# A nanobody against an archaeal 8-oxo-dGTP diphosphatase

## The starting design

The target is 8-oxo-dGTP diphosphatase from Candidatus Bathyarchaeota archaeon, possibly a single domain of it. The binder is a 113-residue nanobody, numbered sequentially rather than by an antibody scheme.

Target sequence: MPSTVPIPMITVAGGIIQKDDKILIAQRHRDDTHGLKWEFPGGTLKPDECGEDGVVREIMEELGIVVDVVCYYGSYTEPPLRILYYLLRYVSGEIRLTEHEQANWITKDELLDYDLLSGDLIIAQNLLSHPKNPLSR

Starting nanobody: QVQLQESGGGLVQAGGSLRLSCAASGNTQSLSVMGWYRQAPGKEREFVAAITTRGITNYADSVKGRFTISRDNAKNTVYLQMNSLKPEDTAVYYCASISRGYWGQGTQVTVSS

The predicted pose of the binder on its target:
Amino acid sequence: MPSTVPIPMITVAGGIIQKDDKILIAQRHRDDTHGLKWEFPGGTLKPDECGEDGVVREIMEELGIVVDVVCYYGSYTEPPLRILYYLLRYVSGEIRLTEHEQANWITKDELLDYDLLSGDLIIAQNLLSHPKNPLSR
Amino acid sequence: QVQLQESGGGLVQAGGSLRLSCAASGNTQSLSVMGWYRQAPGKEREFVAAITTRGITNYADSVKGRFTISRDNAKNTVYLQMNSLKPEDTAVYYCASISRGYWGQGTQVTVSS
């Protein structure tokens, strides 16, 4: 058992959303923490909410689109934040921005052209190092 | 660990209405985004509508303005009200937990002209 008092963690779920051969990235609102940086969209999980449920819900609420879960991809921890990343498939809807400045469907090879948040950058680099990703057919 | 049971399908004339129900049982505490899909003979299963626990909805373009998804959290039940039905709406309709990949057995809707 750990010998120290646990730091309260804030769990966030992020979505690597694929539509055809493209991935969705979104630019944070200028007034947000790390404003104008780019990210895989998502949000903070509710109490007792699993990452799959939270990421699908947050994307529907923030971007107006429906996605389903392909699989868990990985995580990034920078206390007090823990970010769970999921591979997601686009299902329906047109993007409607409620929290972001803009959103772009880009190819995987374009990911590093964007000024990504630290955790998202690590995930993007990992996606590029695996030529067979689970989103490819 | 979750069972989804659809009901309310049947035969209806074009222009008519039907209301589908989807009762969830088992470990329902984490069900968040629920929805409906449909599959016509010889076609791929397609998205129809989705709803969050807070009531935020999304609809396929082909059903907007005609179909309404709703939920009753006390009954763990999701509904699809289908108005102004067309023969093109003929399909097996499936209730789904979109994030968890749980599916019902389906209920047939047939719209006659």

The nanobody sits across an acidic helix and the strands beside it. In CDR1, S32 rests on target D53, and V33 on target V56 and R57. In CDR2, A50 and T52 cover target M60, R54 and I56 meet target E61, and N58 hydrogen-bonds to the backbone of target G64. Framework F47 lies against target V66, V91 and S92. From CDR3, I98 touches target V66 and D68, while S99 and R100 converge on target D53.

All structures here, and every gain, loss or tie, are computed rather than measured. Each trial mutates the working design, meaning the best one so far.

## CDR2 and CDR3 along the helix

Trial 1, T52→Y, is a large predicted regression from the working design. Binder T52 packs against target M60, but with tyrosine there the complex has no reliable pose. The likely cause is an aromatic ring too large for a position so close to the helix.

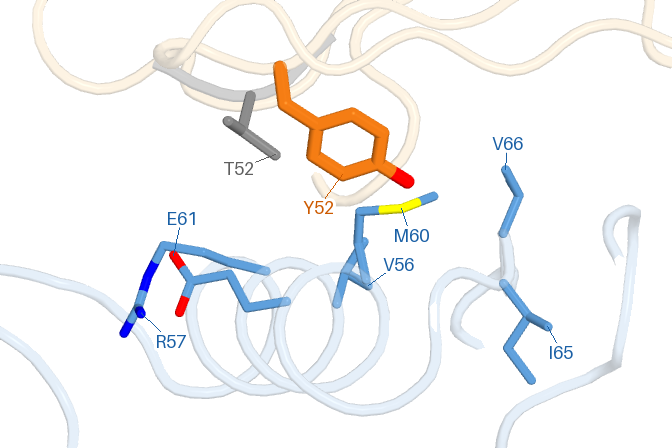
T52→Y near target V56, M60 and E61, with the old side chain gray, the new one orange and target residues blue. Each close-up shows one of several predicted models, with close polar atoms joined by dashes; some don't hold up in repeat predictions, and the text doesn't count them.

Trial 2 makes R54→L, and neither the variant nor the working design is predicted to be the better binder. Arginine forms a salt bridge with target E61, which the uncharged leucine only grazes. Meanwhile, binder S32 gains a hydrogen bond to target E49. Either the salt bridge is worth little or the new bond offsets its loss. R54 stays for this round.

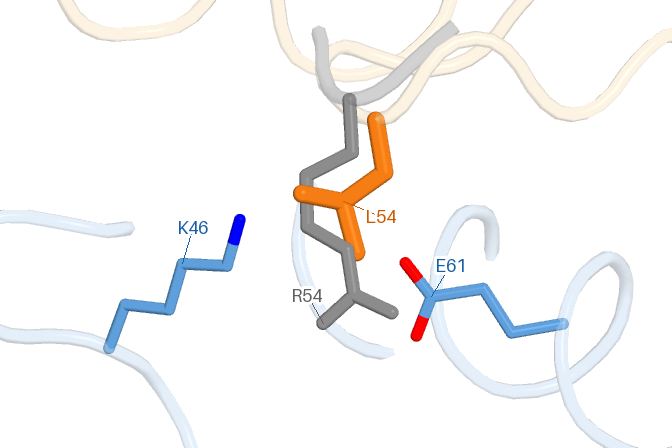
R54→L beside target K46 and E61.

In trial 3, the S99→Y variant loses much of its predicted affinity. Serine hydrogen-bonds to target D53 and fits against D53 and V56, whereas the tyrosine variant cannot be placed with confidence. Tyrosine also has a hydroxyl, but carries it on a long, rigid side chain that probably has no room here.

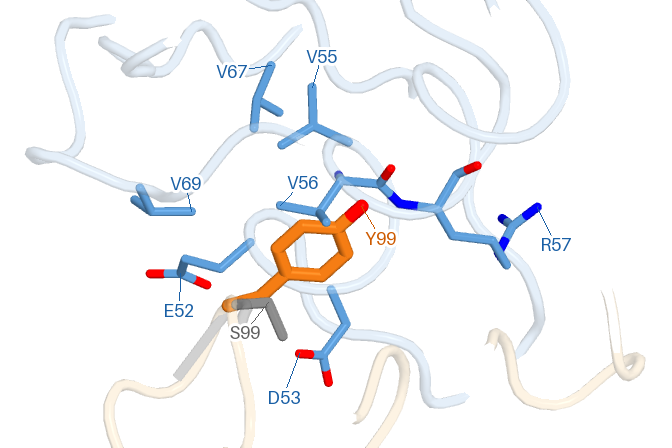
S99→Y, laid onto the earlier design's pose, near target E52, D53 and V56.

In trial 4, the predicted affinity conferred by R54→K exceeds that of the working design. As with leucine, the salt bridge to target E61 gives way to a faint contact, and binder S32 bonds to target E49. These contacts do not explain why lysine does better than leucine, though keeping a positive charge near an acidic surface may help. K54 joins the working design.

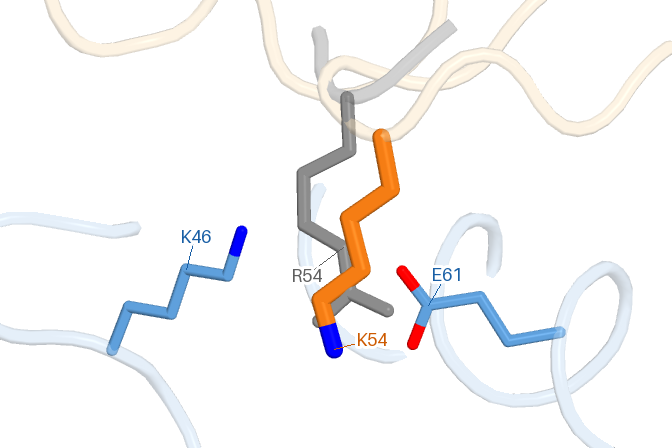
R54→K beside target K46 and E61.

## CDR1 at the start of the helix

If S30→G is made, as in trial 5, the nanobody is expected to bind equally well. Both serine and glycine only brush target D53, so the hydroxyl seems to contribute little in this design. S30 is kept.

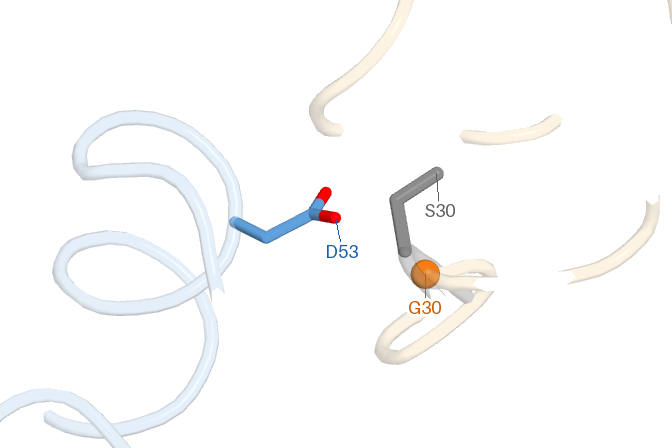
S30→G near target D53.

Trial 6, S32→H, is a predicted step down from the working design. Binder S32 hydrogen-bonds to target E49 and D53, also bonds to D53 through the backbone, and packs on R57. Histidine leans on E49 and R57 without those bonds, and a new contact between binder I56 and target M60 does not make up the difference. The ring probably fits less well among these charged side chains than a small hydroxyl does.

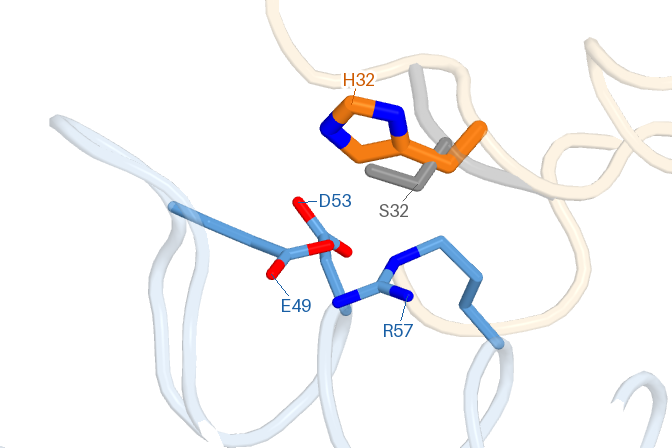
S32→H among target E49, D53 and R57.

## CDR2 between the helix and the strands

Trial 7 makes A50→L, and the working design is by far the better predicted binder of the two. Alanine's methyl group sits against target M60, while the leucine variant has no dependable pose. A larger hydrophobic side chain can help where there is a cavity to fill, but this space appears to be full already.

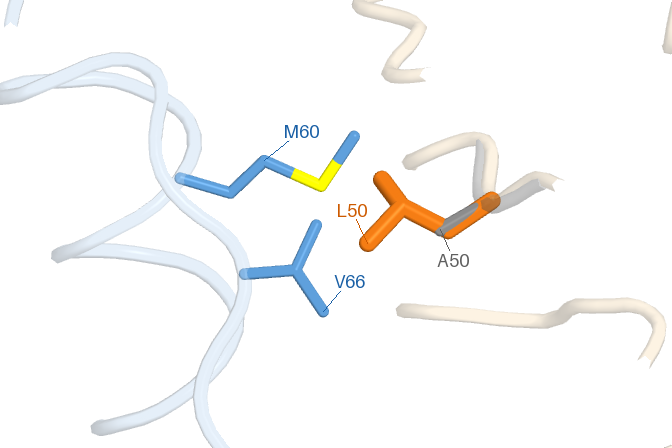
A50→L, laid onto the earlier design's pose, beside target M60 and V66.

In trial 8, the N58→Q variant loses predicted affinity. Binder N58 hydrogen-bonds to target S92 and the backbone of G64, and packs against V66. Glutamine keeps the G64 and V66 contacts but drops the bond to S92. Its extra methylene seems to put the amide out of position to serve both partners.

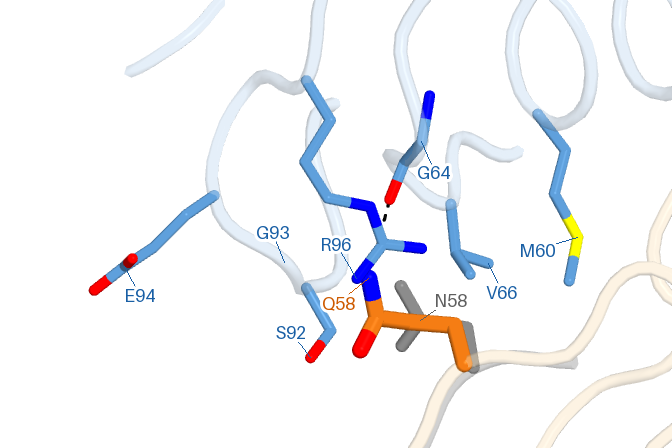
N58→Q near target G64, V66 and S92.

In trial 9, the computed affinity with N58→L falls far below that of the working design. Leucine is close to asparagine in shape, but its side chain cannot hydrogen-bond to target G64 or S92, and no trustworthy pose emerges. Together with the glutamine result, this suggests that the position needs a polar group first and the right reach second. N58 stays.

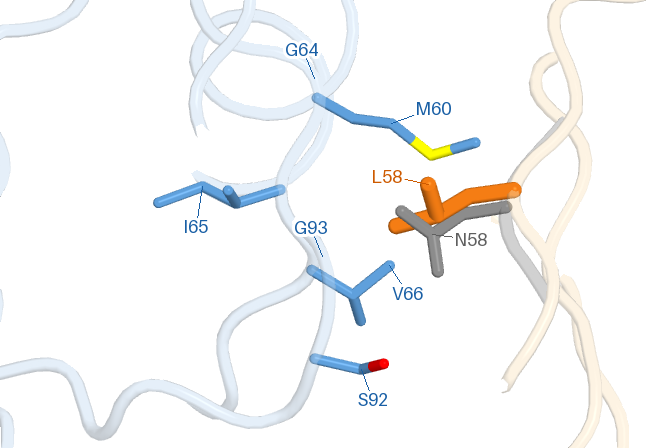
N58→L near target G64, V66 and S92.

## CDR3 at target D53

With R100→S, in trial 10, the nanobody is expected to bind worse. In this working design the arginine has no consistent target contact, whereas serine makes a hydrogen bond to target D53. The contacts therefore do not account for the loss. Arginine's charge may be attracted to the acidic surface even without a fixed partner.

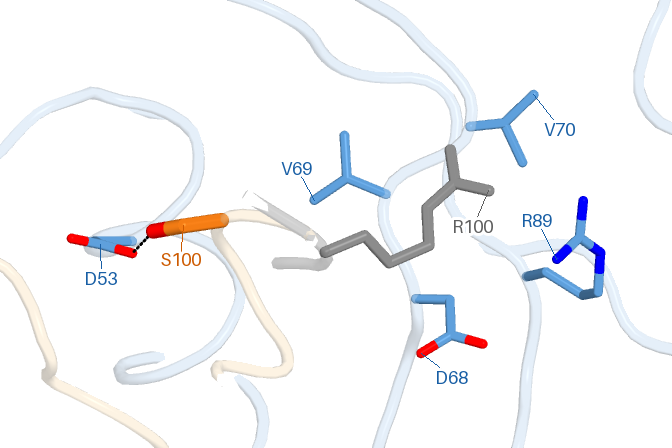
R100→S near target D53 and D68.

Trial 11, S99→V, is a steep predicted decline from the working design. Serine here lies against target E52 and D53, and valine leaves the complex without a credible pose. Valine is only modestly larger, but it branches right next to the backbone. As with tyrosine, crowding against the helix is a plausible cause.

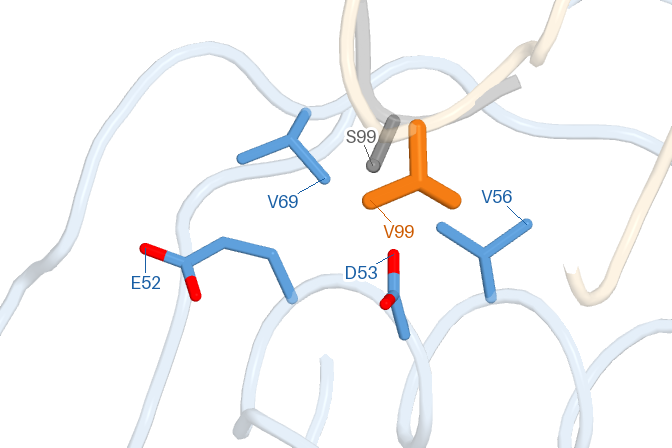
S99→V near target E52, D53 and V56.

## CDR2 beside target K46

Trial 12 makes T53→D, and of the two designs the variant is the better predicted binder. Threonine hardly reaches target K46, while the new binder D53 forms a salt bridge with it. The aspartate also comes close to the like charge of target E61, but the attraction apparently outweighs that repulsion. Even a mostly acidic site can have a place for a negative charge. The mutation is carried forward alongside K54.

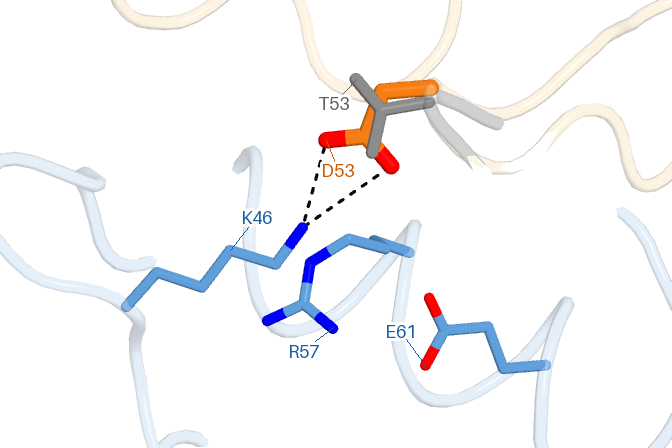
Binder T53→D near target K46, R57 and E61.

## CDR3 and CDR1 around the helix

In trial 13, the S99→G variant gains a great deal of predicted affinity. Serine packs against target E52, D53 and V56 and hydrogen-bonds to D53, while glycine only skims these residues and V69. The new contacts appear elsewhere. Binder S30 hydrogen-bonds to the backbone of target D48 and packs on E49, and framework Y37 hydrogen-bonds to target D68.

Removing the side chain probably lets the whole nanobody settle more closely, perhaps helped by glycine's flexible backbone. That reading also fits the tyrosine and valine results: even serine may be too large here. G99 enters the working design.

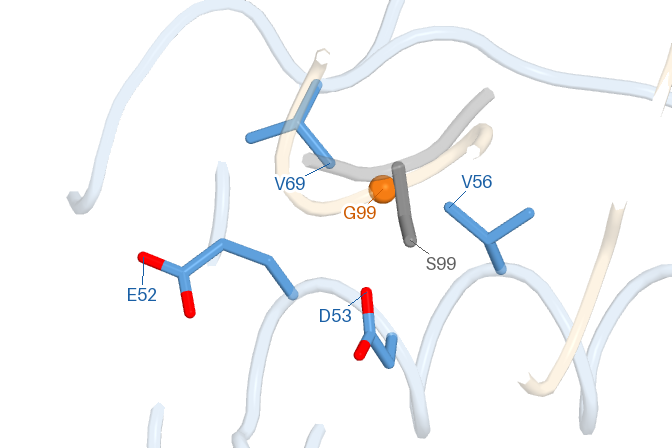
S99→G near target E52, D53, V56 and V69.

In trial 14, the predicted affinity with R100→N trails that of the working design. Arginine now packs on target C50 and D53, with a salt bridge and a backbone hydrogen bond to D53. Asparagine keeps the backbone bond and the packing on D53, but trades the salt bridge for a neutral hydrogen bond and no longer touches C50. Binder S30 also loses its packing on target E49. Both neutral replacements tried at position 100 fare worse, which points to a preference for a long, positive side chain.

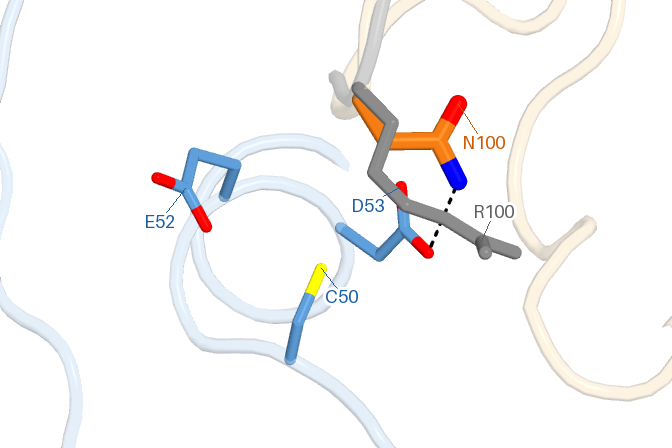
R100→N near target C50, E52 and D53.

If S32→P is made, as in trial 15, the nanobody is predicted to bind about as well as before. Proline keeps serine's packing on target D53 and R57 but loses the hydrogen bond to E49, and binder S30 loses its contacts with target D48 and E49. The contacts alone do not explain the tie. Proline's compact, rigid ring may compensate in a way that histidine's does not. S32 is retained.

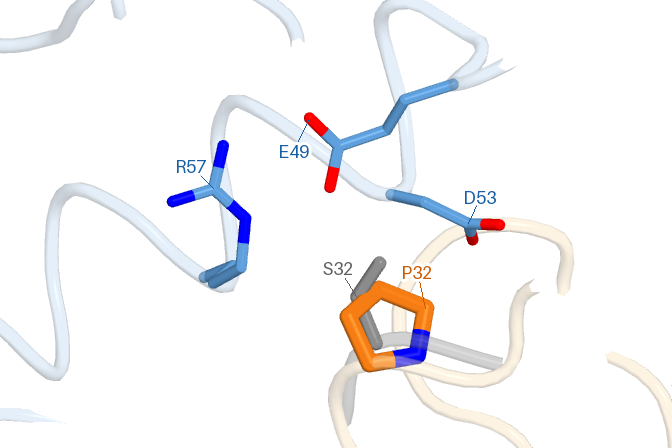
S32→P among target E49, D53 and R57.

## The resulting interface

The best design overall is the one from trial 13, carrying T53→D, R54→K and S99→G. It is predicted to bind far better than the starting nanobody, and its interface is modelled with confidence.

Final nanobody: QVQLQESGGGLVQAGGSLRLSCAASGNTQSLSVMGWYRQAPGKEREFVAAITDKGITNYADSVKGRFTISRDNAKNTVYLQMNSLKPEDTAVYYCASIGRGYWGQGTQVTVSS

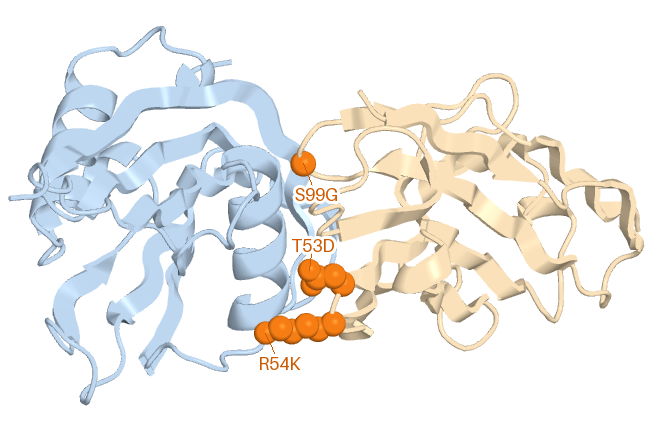
The whole final complex, with the target pale blue, the binder pale orange and side chains that differ from the start as orange spheres.

## What the target wants from a binder

The predictions favor small side chains where the nanobody meets the helix: glycine at binder position 99, and alanine at 50 and threonine at 52 over target M60. Binder V33 and I98 cover target V56, I56 rests on target E61, and F47 covers target V66 and V91, though none of these binder residues is varied.

Around that core, the predictions favor well-placed polar groups. Binder N58 links target G64 and S92, R100 pairs with target D53, and the binder's own D53 pairs with target K46. Lysine is preferred at binder position 54, without a clear contact to explain it. Serine or proline suits position 32, while binder S30 and Y37 add hydrogen bonds at the edges.

The changes the predictions disfavor are added bulk at binder positions 50, 52 and 99, histidine at 32, a longer or nonpolar side chain at 58, and a short neutral one at 100. The largest predicted gain comes from removing a side chain, so a residue that touches the target may still be in the way.